# Side-chain replacements in a minibinder against a GYD domain protein

The target is a bacterial GYD domain-containing protein.

Target sequence: MGMYVMLTKISPYAVKNLEKLKEIEQHAKRLIEENCPSVRWIMNLVVFGPYDYLDIFEAKDDEEAAKVAMIIRSFGHATTETWPAIYWKDFKGIIEKIKIDYS

Starting binder: DDDDDDDDAEALWRFLLNVLAAKVLARELAAARRAGNNSGGGRRRRRKLRALIRFHLRAARRRIDAVRSPSIRAVMRRMRSRLRRYIARLLQ

The predicted pose of the binder on its target:
Amino acid sequence: MGMYVMLTKISPYAVKNLEKLKEIEQHAKRLIEENCPSVRWIMNLVVFGPYDYLDIFEAKDDEEAAKVAMIIRSFGHATTETWPAIYWKDFKGIIEKIKIDYS
Amino acid sequence: DDDDDDDDAEALWRFLLNVLAAKVLARELAAARRAGNNSGGGRRRRRKLRALIRFHLRAARRRIDAVRSPSIRAVMRRMRSRLRRYIARLLQ
Repeated sequence: MGMYVMLTKISPYAVKNLEKLKEIEQHAKRLIEENCPSVRWIMNLVVFGPYDYLDIFEAKDDEEAAKVAMIIRSFGHATTETWPAIYWKDFKGIIEKIKIDYS
Repeated sequence: DDDDDDDDAEALWRFLLNVLAAKVLARELAAARRAGNNSGGGRRRRRKLRALIRFHLRAARRRIDAVRSPSIRAVMRRMRSRLRRYIARLLQ
């Protein structure tokens, strides 16, 4: 299992028809549930910056996380960036192991 | 009443879409202003974007008025206010 941060930017063309955008987002959710069964949503945010959504999720591996992004992009309404992530507390544990191994 | 809860949820969902649209269009307007296209077409596009941003901000305000729950209305007002401040800074 891995953790991922996904940033989504909605196309200006997609906001011309908000009913269609709503349908697209609902359809994308269903496809993710069907095709990405290990995905667990940790946080779903609307953000006020260069991106529109910030989503944090767990997935089986990089391939499953890529499927999430591909599904969202497949409708042509958005672009995405997906970043593997580690909790700070788990990162701290990795640093401690490195010191032990070298000392 | 179950019908009132469904109406509030639909109004909230539509509100969020209007917020998103205003934000996305403001980002587009900011990019168009940075590009510096002073042709008639460039000026007309920027005017259209401003009008669409205003349209969505007004629509978002109307969605707030349709919500019966005072606590949901309060959250929606805070979101719209934050959106307006963000847009003002972006287009400064």

All structures and binding outcomes here are computed predictions, not experimental measurements.

## K48E

Binder Lys48, on helix 2, has no stable contact with the target. Reversing its charge leaves predicted binding essentially unchanged, probably because Glu48 also lies outside the interface, although binder His56 gains contact with target Leu18. The starting binder remains the best design so far, the parent of each mutant until one improves on it.

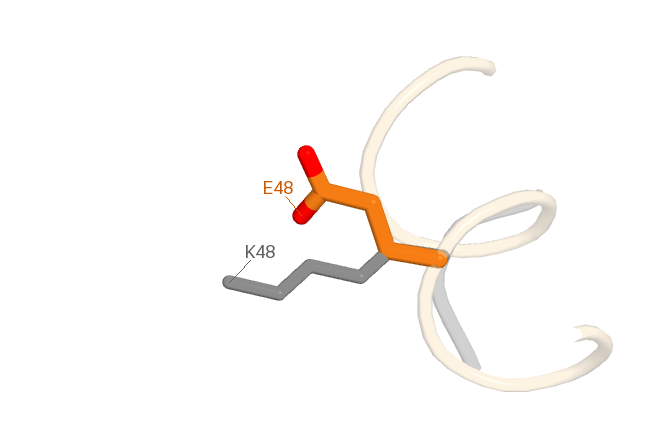
K48E, with the old side chain gray and the new one orange; target residues, otherwise blue, are too distant to appear. Only one of the repeated predictions is pictured each time, with dashes for its possible hydrogen bonds; the text follows the consensus of the predictions, so the two can differ.

## K23Q and L83A

On binder helix 1, Lys23 touches target Phe48 and Gly49, hydrogen-bonds to the nearby backbone and forms a salt bridge with Asp52. Binder Leu83, on helix 3, also meets Phe48. Predicted affinity rises, and both replacements are kept.

Gln23 hydrogen-bonds to target Asp52 and the backbone of Val47 and Tyr51, while binder Ala83 and now Met79 touch Phe48. Shorter side chains may let the helices settle around this ring, though either replacement could be responsible.

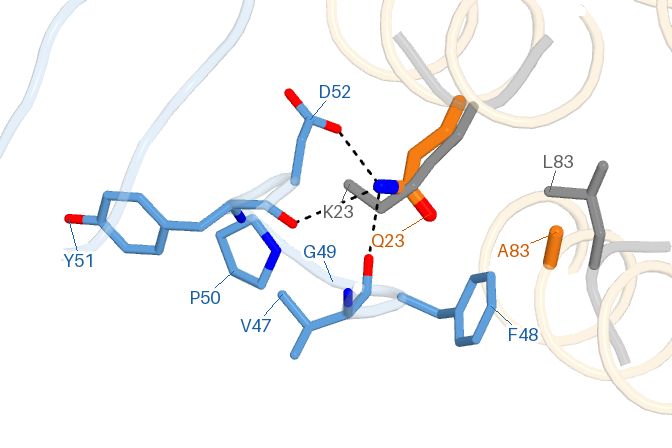
K23Q and L83A beside target Val47, Phe48, Tyr51 and Asp52.

## L16V and Q23R

Binder Leu16, on helix 1, lacks a lasting target contact, whereas Gln23 makes the hydrogen bonds just described. The mutant scores below the best design so far.

Val16 grazes target Val46, and Arg23 restores the salt bridge to target Asp52. Position 23 may suit a neutral amide better than a long cation, but valine's weaker helix-forming tendency could also contribute.

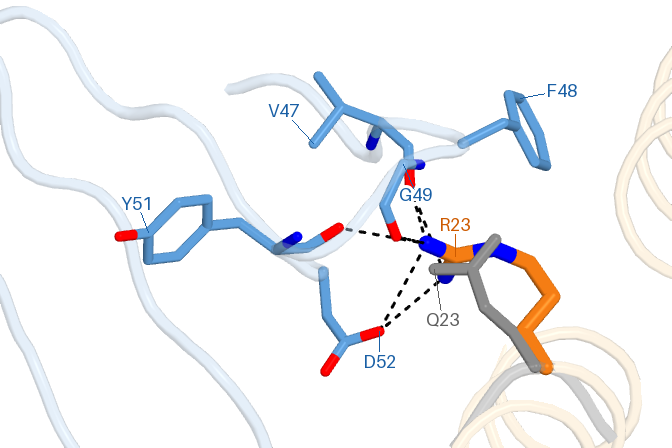
Q23R with target Val47, Phe48, Gly49, Tyr51 and Asp52.

## W13Q and L20M

In binder helix 1, Trp13 rests against target Lys22, and Leu20 against target Ile10 and Asp52. The calculation strongly disfavors this pair and gives no reliable bound arrangement. Losing a broad aromatic surface or introducing flexible methionine could each loosen the packing.

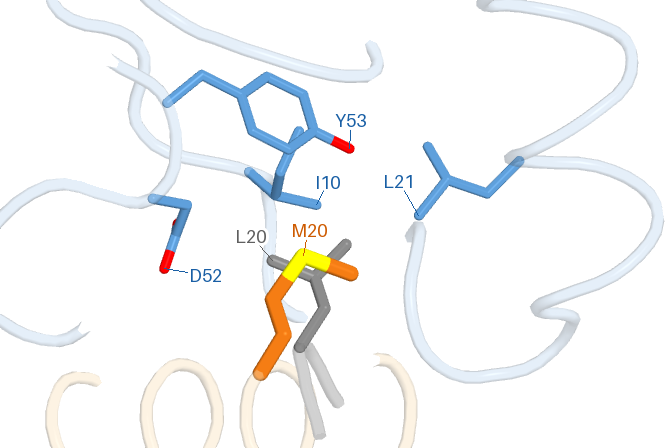
L20M near target Ile10, Leu21, Asp52 and Tyr53.

## L17F and L20V

Binder Leu17 contacts target Leu18 and Leu21, one helical turn from the binder's Leu20. Predicted affinity hardly moves, and neither replacement is retained.

Phe17 additionally reaches target Val15 and Asn17, and Val20 preserves leucine's contacts, but binder Gln23 loses its hydrogen bonds to target Tyr51 and Asp52. The gains and losses may cancel.

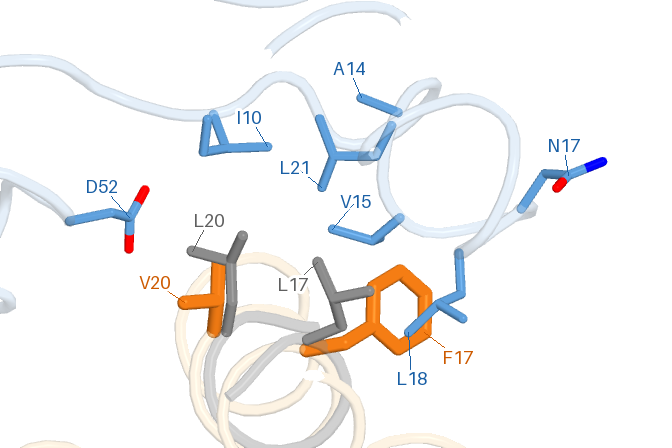
L17F and L20V among target Ile10, Val15, Asn17, Leu18, Leu21 and Asp52.

## V24A

Binder Val24, on helix 1, sits against target Ile10, Pro12 and Val15. With alanine, predicted binding is improved, and this becomes the best design so far.

Ala24 only brushes that patch. Binder Tyr86 gains contact with target Pro50, while binder Gln23 and Arg27 lose some hydrogen bonds to the target backbone. These contacts do not readily explain the gain; alanine may relieve crowding or stabilize the helix.

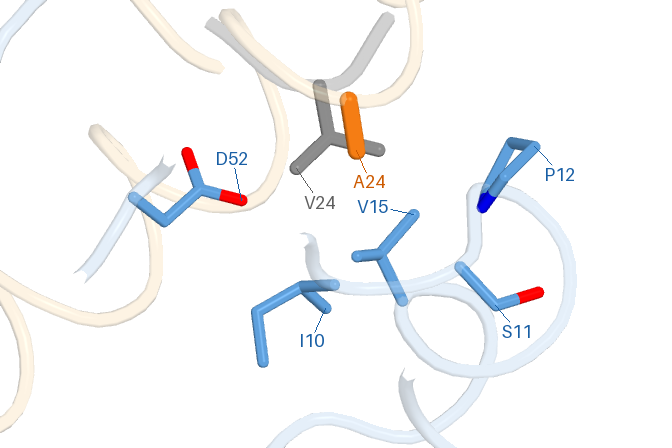
V24A facing target Ile10, Ser11, Pro12 and Val15.

## L90A

Binder Leu90, near the end of helix 3, makes no persistent target contact. Predicted affinity falls sharply with this replacement.

Ala90 makes none either, yet binder Leu25, Arg27 and Glu28 each lose an interaction with the target. Leucine may support the fold that holds helix 1 in position.

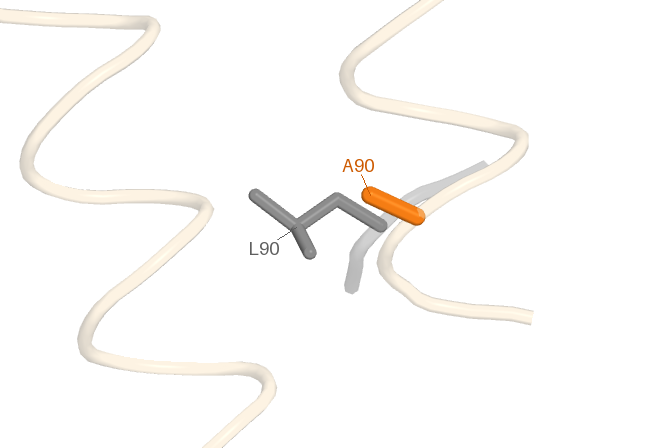
L90A, with no target residue near enough to draw.

## L17V and E28D

Binder Leu17 lies against target Leu18 and Leu21, and Glu28, further along helix 1, against target Pro12. This mutant scores far below the best design so far and cannot be placed with confidence. Both new residues are shorter and less suited to a helix, so either could be at fault.

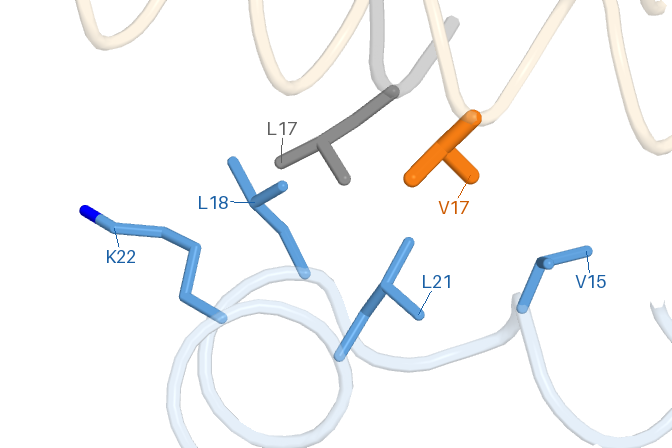
L17V near target Val15, Leu18, Leu21 and Lys22.

## L20I

In the best design so far, binder Leu20 touches target Asp52 and Tyr53. Its isomer leaves predicted binding about the same and is not adopted.

Ile20 keeps both contacts and adds target Ile10, while binder Arg14 approaches the like-charged target Lys22. The site appears to tolerate different branched hydrophobic shapes.

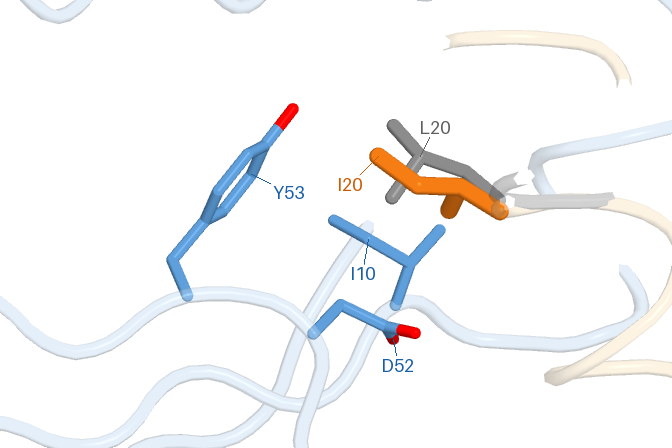
L20I with target Ile10, Asp52 and Tyr53.

## H56W

From helix 2, binder His56 lightly contacts target Val15 and Leu18. Tryptophan is heavily disfavored by the calculation. Despite its size, Trp56 finds no stable target contact. That small loss hardly explains the result, and the larger ring may instead disturb the binder's own packing.

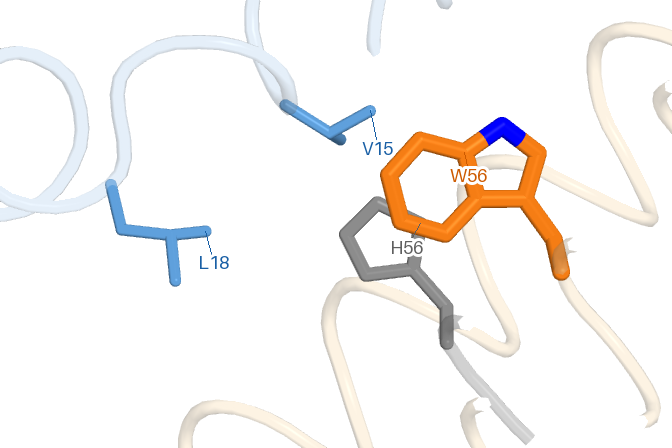
H56W beside target Val15 and Leu18.

## L16M and V19I

On binder helix 1, Leu16 now meets target Val46, and Val19 meets target Phe48. Predicted binding is greatly reduced in the mutant. Both new residues keep those partners, so the contacts leave the decline unexplained. Preserving hydrophobic character may not be enough to preserve fit.

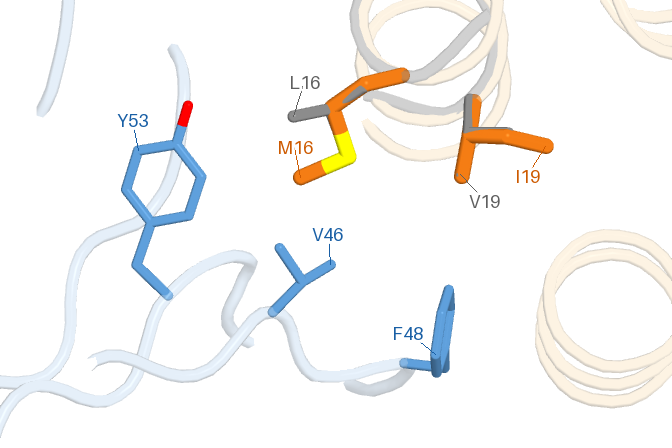
L16M and V19I near target Val46, Phe48 and Tyr53.

## L20M and M79W

Binder Leu20 adjoins target Asp52 and Tyr53, while Met79 reaches from helix 3 to target Phe48. Predicted affinity drops steeply, and no dependable complex emerges. Tryptophan may crowd Phe48. Methionine at position 20 is also suspect, having fared badly alongside W13Q, but neither mutant isolates it.

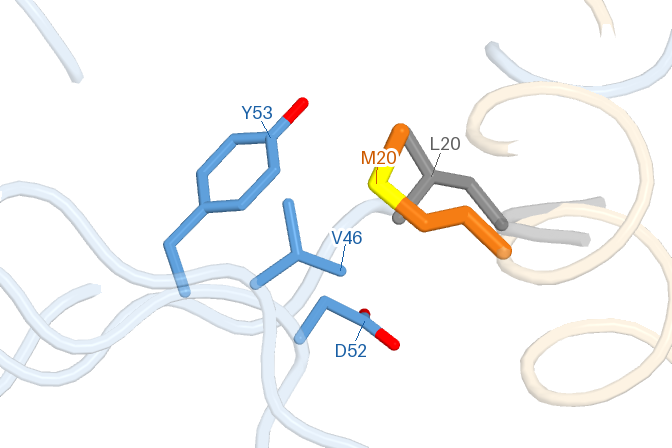
L20M beside target Val46, Asp52 and Tyr53.

## R27H

Binder Arg27, on helix 1, lies along target Lys9 and Pro50, hydrogen-bonds to the Gly49 backbone and forms a salt bridge with Asp52. The histidine mutant scores far lower, and its position on the target is uncertain. Shorter and mostly uncharged, histidine probably cannot reproduce arginine's combination of reach and charge.

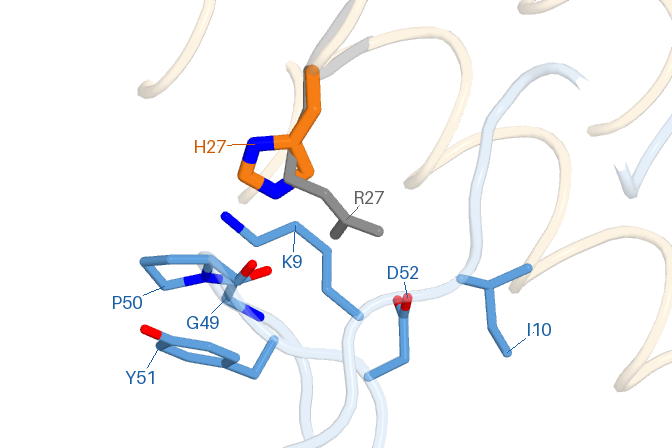
R27H overlaid on the earlier design's pose, near target Lys9, Gly49, Pro50 and Asp52.

## L17G and R27Y

Binder Leu17 covers target Leu18 and Leu21, and binder Arg27 pairs with target Asp52. Replacing both is strongly disfavored by the calculation, which yields no convincing binding mode. Tyrosine cannot supply the salt bridge and glycine tends to destabilize helices, so both may contribute.

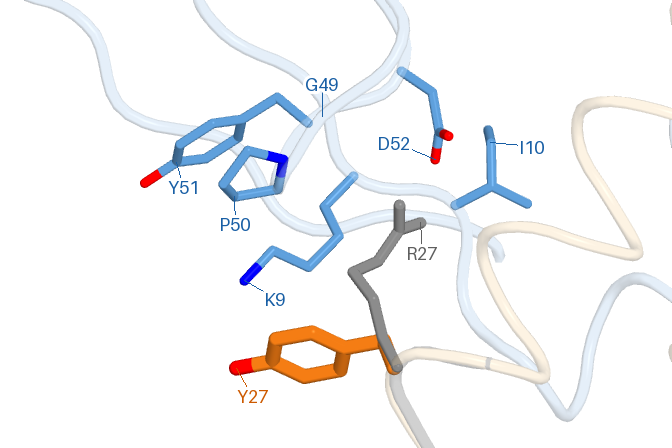
R27Y superimposed on the earlier design's pose, with target Lys9, Gly49, Pro50 and Asp52.

## V19H and L20Q

Binder Val19 touches target Phe48, and its neighbor Leu20 touches target Asp52 and Tyr53. Predicted affinity falls by a wide margin.

His19 loses the Phe48 contact, Gln20 hydrogen-bonds to Tyr53, and binder Tyr86 parts from target Pro50. The new hydrogen bond seemingly cannot repay the loss of hydrophobic packing.

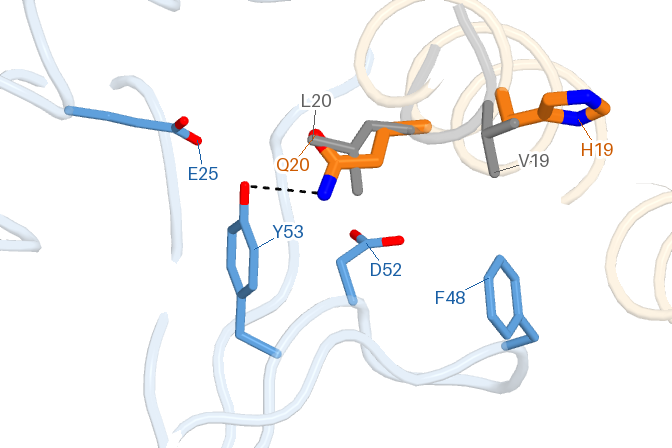
V19H and L20Q near target Glu25, Phe48, Asp52 and Tyr53.

## R27A and R82N

Binder Arg27 engages target Gly49 and Asp52, while Arg82, on helix 3, leans on target Phe48. The mutant scores far below the best design so far, without a trustworthy bound structure. Given R27H, losing Arg27 is a plausible cause, although shortening residue 82 may also uncover Phe48.

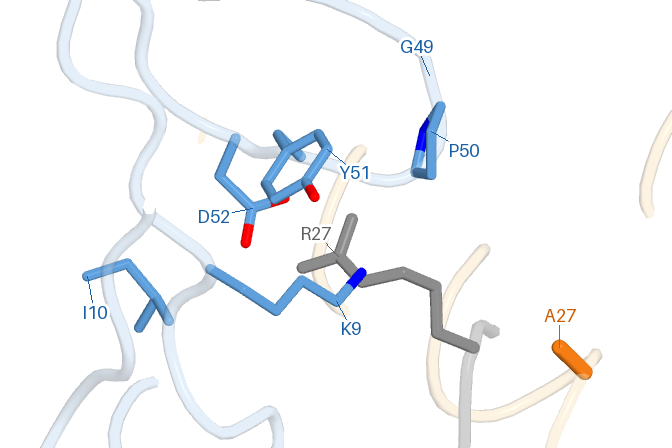
R27A facing target Lys9, Gly49, Pro50 and Asp52.

## R27W and A83Y

Aromatic rings replace binder Arg27, the partner of target Asp52, and binder Ala83, which just reaches target Phe48. Predicted binding is severely reduced, and the binder's placement is unresolved. The missing positive charge probably matters, and tyrosine may be too bulky beside Phe48.

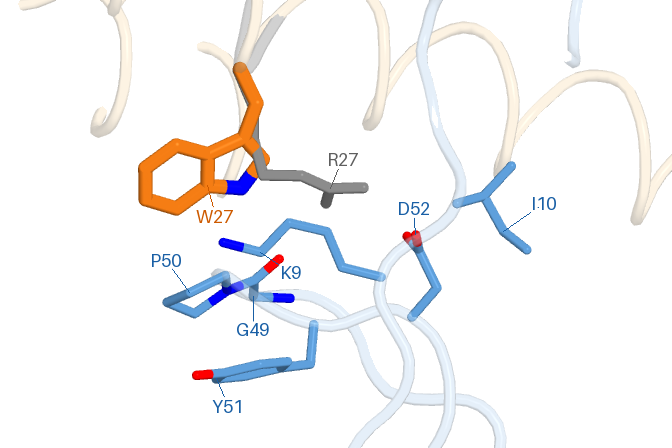
R27W laid over the earlier design's pose, beside target Lys9, Gly49, Pro50 and Asp52.

## R14K and L17A

On binder helix 1, Arg14 skims target Glu19, and Leu17 contacts target Leu18 and Leu21. The calculation favors this mutant, and both replacements are kept.

Lys14 has no regular target partner, while Ala17 still touches both leucines. Binder Trp13 gains target Leu21 and Glu25, and binder Leu16 also reaches Leu21. Alanine may make room for these neighbors while supporting the helix better than valine or glycine, though its effect cannot be separated from that of R14K.

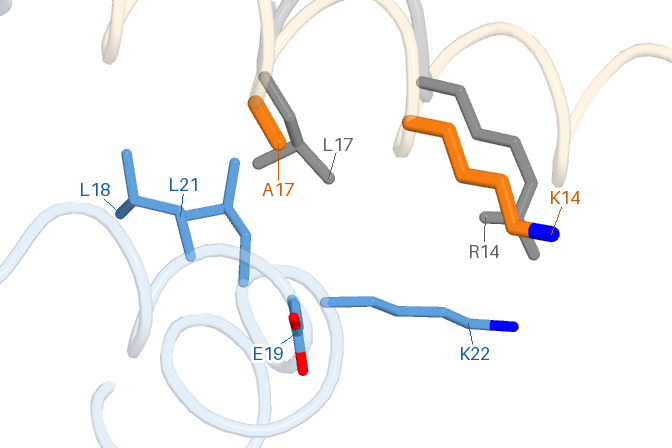
R14K and L17A with target Leu18, Glu19, Leu21 and Lys22.

## R14K, L17A, K23Q, V24A and L83A together

The best design overall carries these five replacements. Its predicted binding is far better than that of the starting binder, and its interface is modelled with confidence.

Final sequence: DDDDDDDDAEALWKFLANVLAAQALARELAAARRAGNNSGGGRRRRRKLRALIRFHLRAARRRIDAVRSPSIRAVMRRMRSRARRYIARLLQ

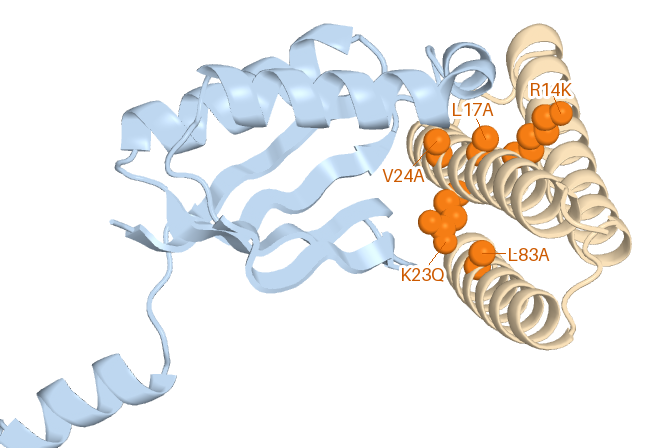
The final complex, with the target pale blue, the binder pale orange and the side chains that differ from the start as orange spheres.

The predictions favor a binder whose helix 1 lays hydrophobic side chains across target Ile10, Val15, Leu18, Leu21 and Val46. These include Trp13, Leu16, Leu25 and a branched residue at position 20, either leucine or isoleucine. Alanine is preferred at 24 and, on the evidence of paired replacements, suits 17 and 83. Target Asp52 is best met by the long, positive Arg27, apparently with neutral Gln23 beside it. From binder helix 3, Met79, Arg82, Ala83 and Tyr86 surround target Phe48.

The calculations argue most directly against replacing binder Arg27, putting tryptophan at 56 or trimming Leu90, even though that leucine lies outside the interface. Paired replacements also caution against polar residues at 19 and 20, methionine at 20, and valine or glycine at 17.